Target, a phage protein from Bacillota: MEIQVDKTLNMVDKIVNNITVDLNDEMQRQILAGYIFGVLNGLAYEESVSALDVKAIMIRIAIEKLNYETKAATELVDFLIESTKKEFHPTMNAIIHRGISAYYLYLEEKYADIRTDFTDIITVIKSS

Starting binder, a nanobody (VHH): QVQLQESGGGLVQAGGSLRLSCAASGSISSNYSMGWYRQAPGKQRELVAVIVGRMTVYADSVKGRFTISRDNAKNTVYLQMDSLRPEDTAVYYCNAQKLLNPDDNYWGQGTQVTVSS

Predicted starting complex, target first:
């Protein structure tokens, strides 16, 4: 089944517009990238979207919404795909799974819960 | 260039405890995910636990028995292993991974943990 690009980009915009993130902080940008990739995987599961289509739109999102240059976006998405295996990168895997859950919060229009969830991730990773 | 040195392995009776340490040297930052993997003879290397900041991830098989912690001032990560079982017998490897850029992925040489029944 082909992904509906405009619907997917609008979903990502709604999520990003309801969270607080500093894209100049590389750690926050990486966490957001993993989170959004998780959201896309939730959508892809529910709508039977191919892994190839998920990869393509995630690269586009990284460039257009997260300010990655093309080469960096490709490398990021390859890393995120590998991180779907818990053993590869357990921390990013956990972030991706939080994003999968956030897709279902999005379907229920629970944007305040998404904001809280994302802020908690940032807080926990940055705390010493 | 990062070097990781494990210590604290050894022989222990089932139900006992051990504490592993991994000291990092070189240019390592607080945004590295640090932790432990293990490999038993004839098995694939498997996750044990990792930590970045206060975020921890555990393998299901060790959750509730093992506790990972980190002292950033000493660039050292610890694994407290309680209620040890014979199936915990393995070489334990320290690992440091940057949150992004998989090329910054470092391994220690390993330390043997043997749990006798």
């Amino acid at each position: 089944m082909e992904i509906q690009v405009d619907k997917t980009l609008n979903m990502v915009d709604k999520i990003v517009n309801n969270i607080t993130v500093d894209l100049n902080d590389e750690m926050q940008r990486q966490i957001l990238a993993g989170y959004i990739f998780g959201v896309l995987n939730g959508l892809a599961y529910e709508e039977s979207v191919s892994a190839l289509d998920v990869k393509a739109i995630m690269i586009r999102i990284a460039i257009e919404k997260l300010n990655y240059e093309t080469k960096a976006a490709t490398e990021l998405v390859d890393f995120l795909i590998e991180s779907t295996k818990k053993e590869f990168h357990p921390t990013m895997n956990a972030i991706i799974h939080r994003g999968i859950s956030a897709y279902y919060l999005y379907l229920e229009e629970k944007y305040a819960d998404i904001r809280t969830d994302f802020t908690d991730i940032i807080t926990v990773i940055k705390s010493s | 260039q990062v070097q990781l040195q494990e210590s604290g392995g050894g022989l222990v009776q089932a139900g006992g405890s051990l504490r592993l340490s991994c000291a990092a040297s070189g240019s390592i930052s607080s945004n590295y995910s640090m932790g432990w993997y293990r490999q038993a003879p004839g098995k694939q290397r498997e996750l044990v636990a990792v930590i970045v900041g206060r975020m921890t991830v555990y393998a299901d098989s060790v959750k509730g028995r093992f506790t990972i912690s980190r002292d950033n001032a000493k660039n050292t990560v610890y694994l407290q292993m309680d209620s040890l079982r014979p199936e915990d017998t393995a070489v334990y490897y320290c690992n440091a991974q940057k949150l992004l850029n998989p090329d910054d992925n470092y391994w220690g040489q390993g330390t043997q943990v043997t749990v006798s029944s």

The site combines helical residues of the target, including M27, Q30, F79, P90 to M92, V124 and I125, with loops at K86 to H89 and S127. The binder meets it with all three CDRs and part of its framework. Residues are numbered sequentially along each chain, not by an antibody scheme. All structures and outcomes here are computed, and no affinity has been measured.

## Design 1

The binder's R54, in CDR2, forms a backbone-to-backbone hydrogen bond with the target's V124 and rests against its S127. What does R54V do?

Prediction: The change is expected to reduce affinity sharply, and no reliable binding pose emerges. Valine can form the same backbone bond, so the loss may reflect its branched shape or the missing charge. The starting design stays.

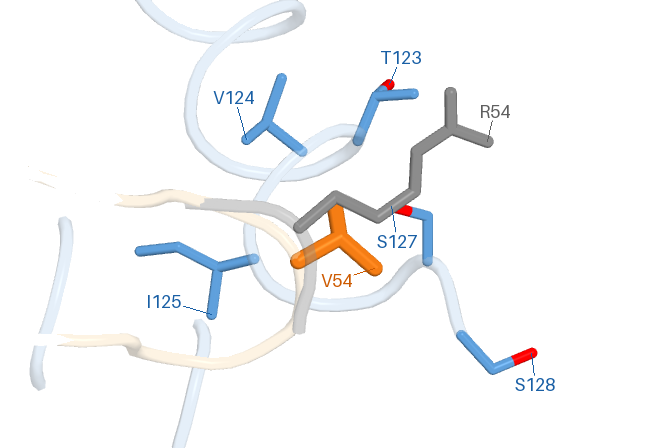
R54V overlaid on the earlier pose near target V124 and S127, with the old side chain gray, the new one orange and target residues blue. These views use one predicted model apiece and draw its polar contacts as dashes; the text counts only contacts that most of the models share.

## Design 2

In CDR3, the binder's L99 lies against the target's Q30, T91 and M92. How does L99E fare?

Prediction: A large drop in affinity is expected, with no dependable pose. A carboxylate probably pays heavily for leaving water to enter this partly nonpolar patch. The change is discarded.

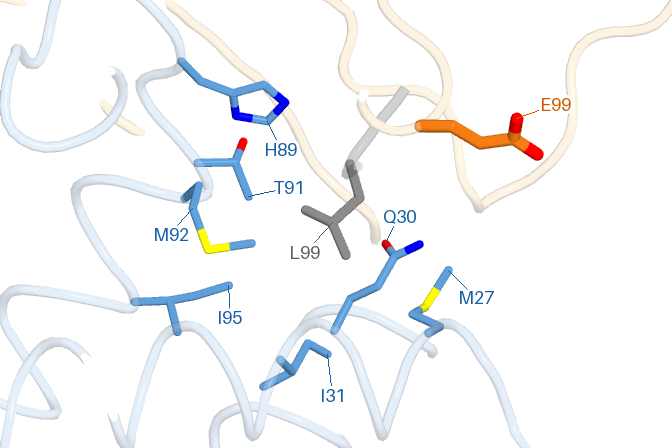
L99E overlaid on the earlier pose, with target Q30, T91 and M92.

## Design 3

Back at the binder's R54, beside the target's V124 and S127, what follows from R54L?

Prediction: Leucine is also expected to reduce affinity greatly, leaving the binder's placement uncertain. Unlike valine it does not branch next to the backbone, so lost polarity or reach is the likelier explanation. Arginine stays.

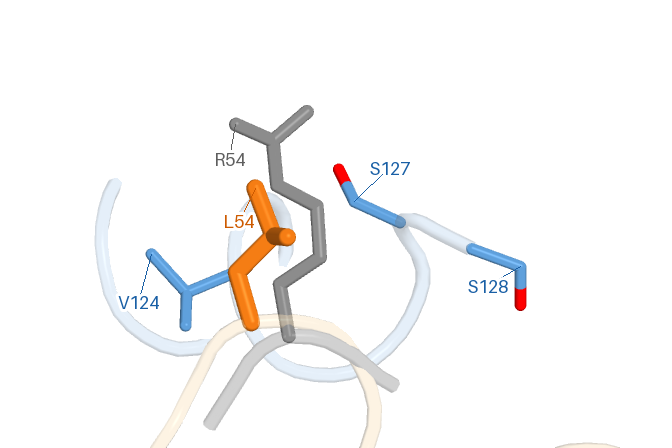
R54L with target V124, S127 and S128.

## Design 4

The binder's L100, in CDR3, touches the target's Q30, L76 and F79, and its backbone hydrogen-bonds to Q30. What is the effect of L100Q?

Prediction: This change is expected to enhance affinity, making it the best design so far. Q100 keeps both interactions with the target's Q30 and trades L76 and F79 for E26. An amide may suit this partly polar edge better than leucine does.

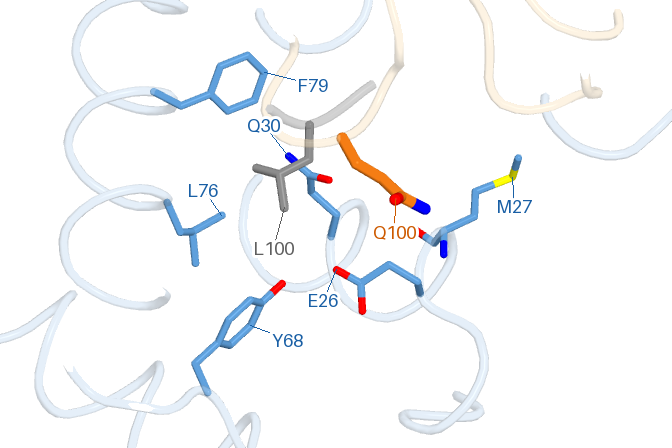
L100Q with target E26, Q30, L76 and F79.

## Design 5

With L100Q in place, the binder's R54 keeps its earlier contacts and also hydrogen-bonds to the target's S127. What about R54M?

Prediction: Much lower affinity is expected, again without a trustworthy pose, so arginine remains. Methionine is long and flexible but nonpolar. Together with valine and leucine, it suggests that arginine's charged, hydrogen-bonding tip matters here.

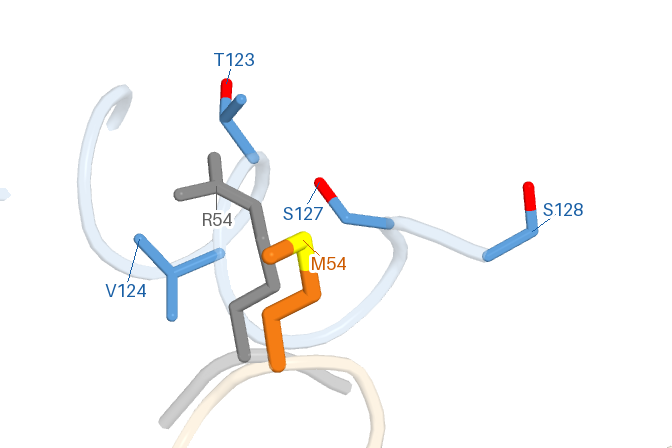
R54M with target V124, S127 and S128.

## Design 6

The binder's V50, in CDR2, sits against the target's P90. What does the extra carbon of V50I bring?

Prediction: Although conservative, the change is expected to reduce affinity steeply, and the model finds no convincing pose. The fit against the rigid proline ring may leave no spare room. Valine is kept.

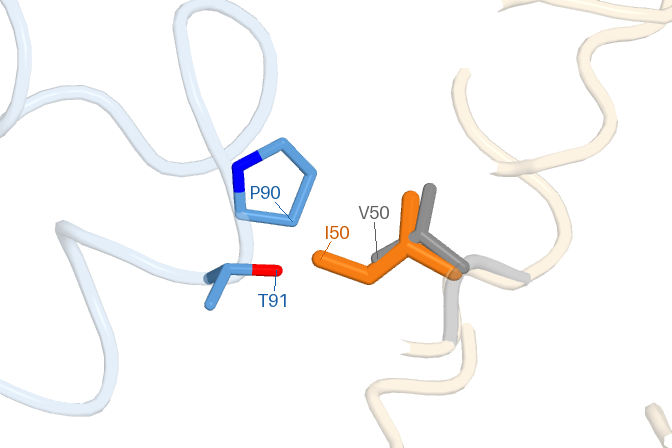
V50I overlaid on the earlier pose, with target P90 and T91.

## Design 7

In CDR1, the binder's S33 hydrogen-bonds to the target's T91. How does the complex respond to S33R?

Prediction: Expected affinity falls far below that of the best design so far, and no pose is well supported. Arginine is probably too bulky for a place where serine reaches its partner at short range. Serine stays.

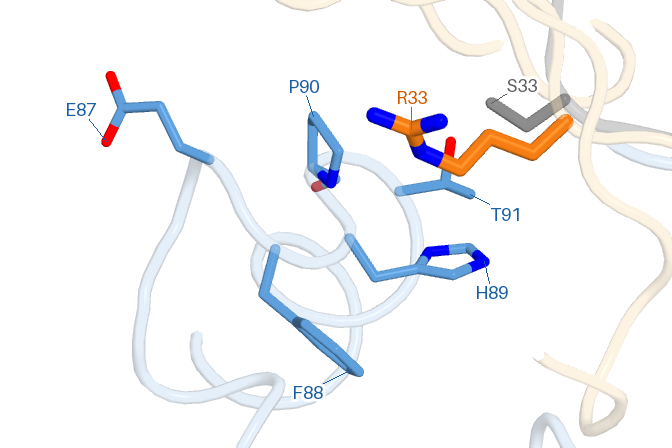
S33R overlaid on the earlier pose, with target H89, P90 and T91.

## Design 8

In the best design so far, the binder's L99 contacts the target's I31, T91 and M92. What happens with L99T?

Prediction: Threonine is expected to reduce affinity substantially and yields no reliable pose, so it is dropped. Since an uncharged polar residue fares poorly just as glutamate does, this patch probably needs leucine's nonpolar bulk.

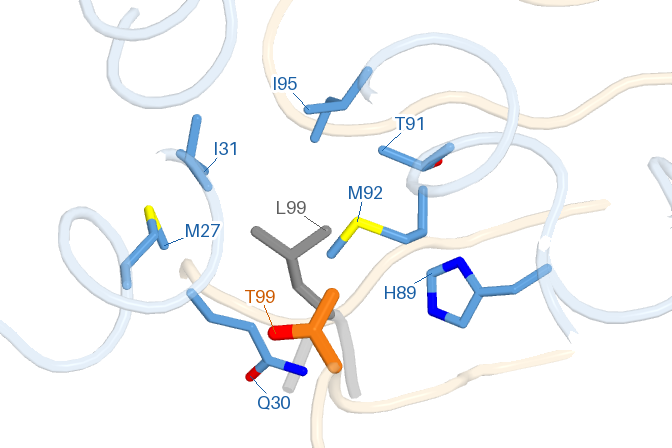
L99T overlaid on the earlier pose, with target I31, T91 and M92.

## Design 9

The binder's N31, in CDR1, leans on the target's M27. What comes of N31G?

Prediction: A large reduction in affinity is expected, and asparagine is retained. Glycine only grazes M27. Removing the side chain probably costs that packing and may also loosen the loop.

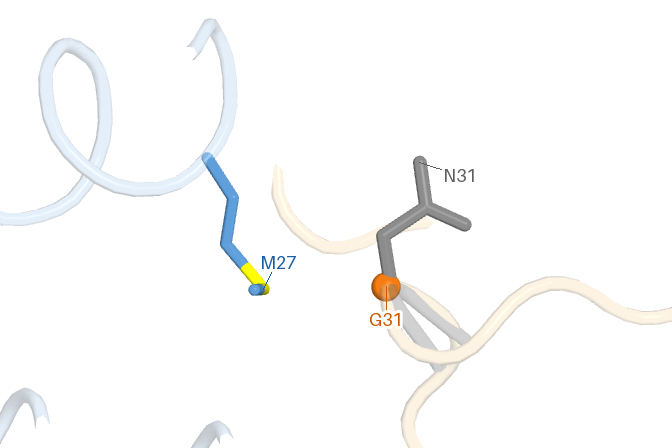
N31G with target M27.

## Design 10

Returning to the hydrogen bond between the binder's S33 and the target's T91, what does S33N do?

Prediction: It is expected to reduce affinity severely, with the pose left unresolved. Asparagine can hydrogen-bond but, like arginine, is larger than serine, which points to a tight limit on size. The change is not kept.

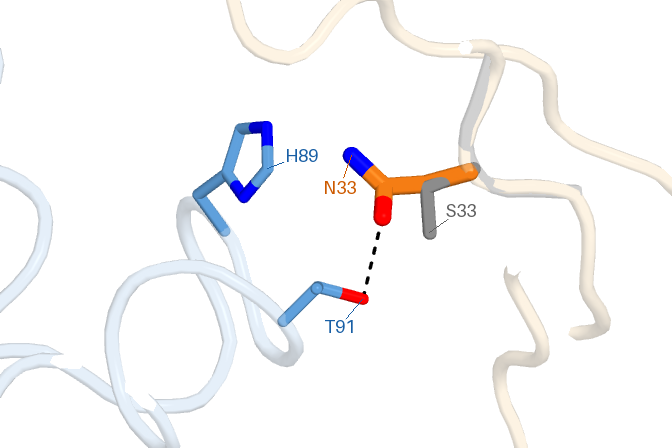
S33N with target H89 and T91.

## Design 11

The binder's S30, in CDR1, has no lasting contact with the target. How does S30Y compare?

Prediction: Tyrosine is expected to reduce affinity, so serine stays. Y30 does hydrogen-bond to the target's D25 and touch its M27, but these added contacts do not explain the decline.

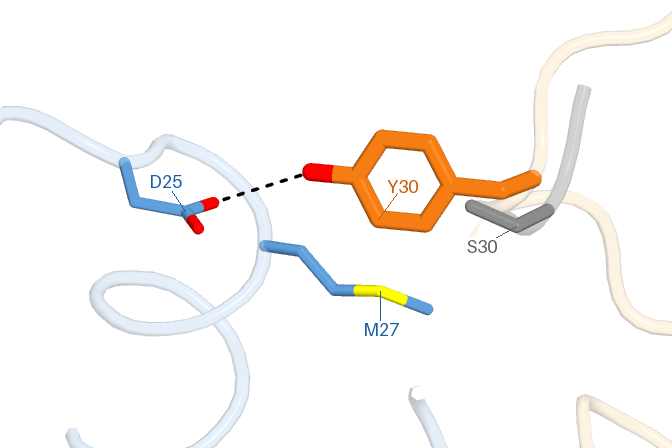
S30Y with target D25 and M27.

## Design 12

At that same binder position, where serine makes no consistent contact, what is the effect of S30T?

Prediction: Affinity is expected to stay about level, and the best design so far stands. T30 also stays mostly clear of the target. Elsewhere the binder's Q100 loses touch with the target's E26, suggesting that this contact contributes little.

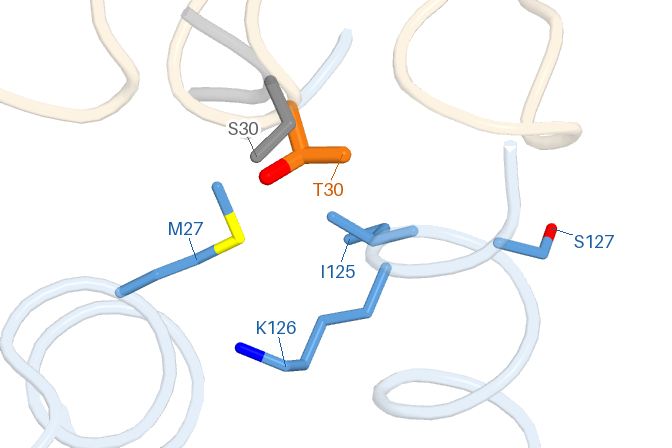
S30T with target M27, I125 and S127.

## Design 13

The binder's V57, in CDR2, also rests on the target's P90. What follows from V57T?

Prediction: The swap is expected to reduce affinity considerably, and no credible pose is found. Threonine has nearly valine's shape, so the likely cost is a hydroxyl replacing a methyl beside the nonpolar ring. Valine remains.

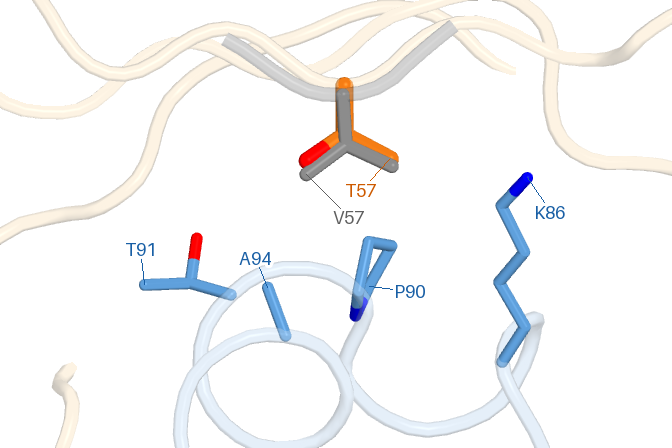
V57T with target K86, P90 and A94.

## Design 14

The binder's V52, in CDR2, packs against the target's T91 and I125. How does V52L fare?

Prediction: Leucine is expected to enhance affinity, and L100Q+V52L becomes the best design so far. L52 touches the same partners, perhaps filling the space between them more fully. CDR3 contacts shift too: the binder's L99 gains the target's I95, while Q100 gains L76 but loses E26 and its backbone bond to the target's Q30. The benefit may therefore not be purely local.

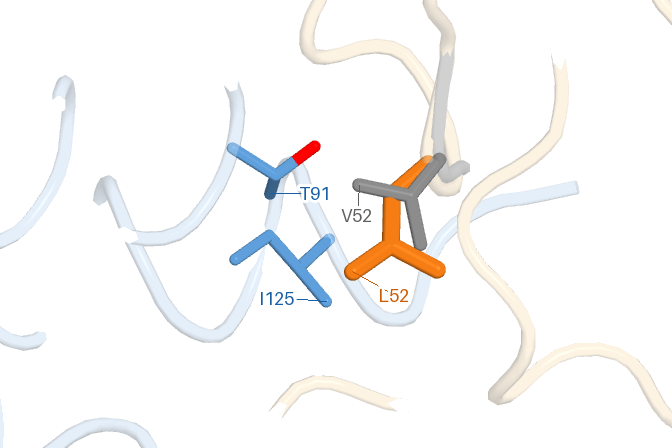
V52L with target T91 and I125.

## Design 15

In the best design so far, the binder's M55, in CDR2, touches the target's I125. What does M55F do?

Prediction: Enhanced affinity is expected, and the change is kept. F55 contacts the target's T91, A94 and V124 as well as I125. Its broad, rigid ring probably covers this largely nonpolar surface better than a flexible methionine.

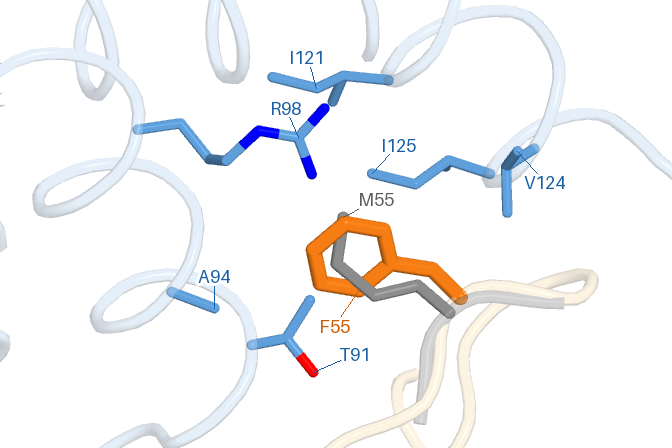
M55F with target T91, A94, V124 and I125.

## What the target wants

The best design overall is L100Q+V52L+M55F, with a confidently modelled interface and much higher predicted affinity than the start.

Its sequence: QVQLQESGGGLVQAGGSLRLSCAASGSISSNYSMGWYRQAPGKQRELVAVILGRFTVYADSVKGRFTISRDNAKNTVYLQMDSLRPEDTAVYYCNAQKLQNPDDNYWGQGTQVTVSS

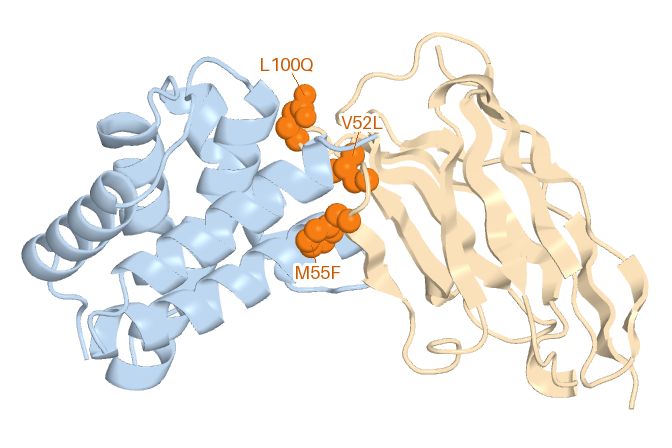
The final complex, with the target pale blue, the binder pale orange and the changed side chains as orange spheres.

The predictions favor a closely fitted nonpolar core. On the binder, that means valines at 50 and 57 against the target's P90, leucine at 52 and phenylalanine at 55 over its T91 and I125, and leucine at 99 against its I31, T91 and M92.

Around this core they favor binder residues that are polar: a small serine at 33 to bond with the target's T91, arginine at 54 beside its S127, glutamine at 100 against its Q30, and asparagine rather than glycine at 31. The binder's Y37, L47, Y58, Q97 and K98 hydrogen-bond with the target's K86 to H89 loop, though none is varied here.

The predictions argue against extra bulk at binder positions 30, 33 and 50, polar side chains at 57 and 99, and nonpolar ones at 54. Added size appears to help at 52 and 55, where it meets the target's surface between T91 and I125.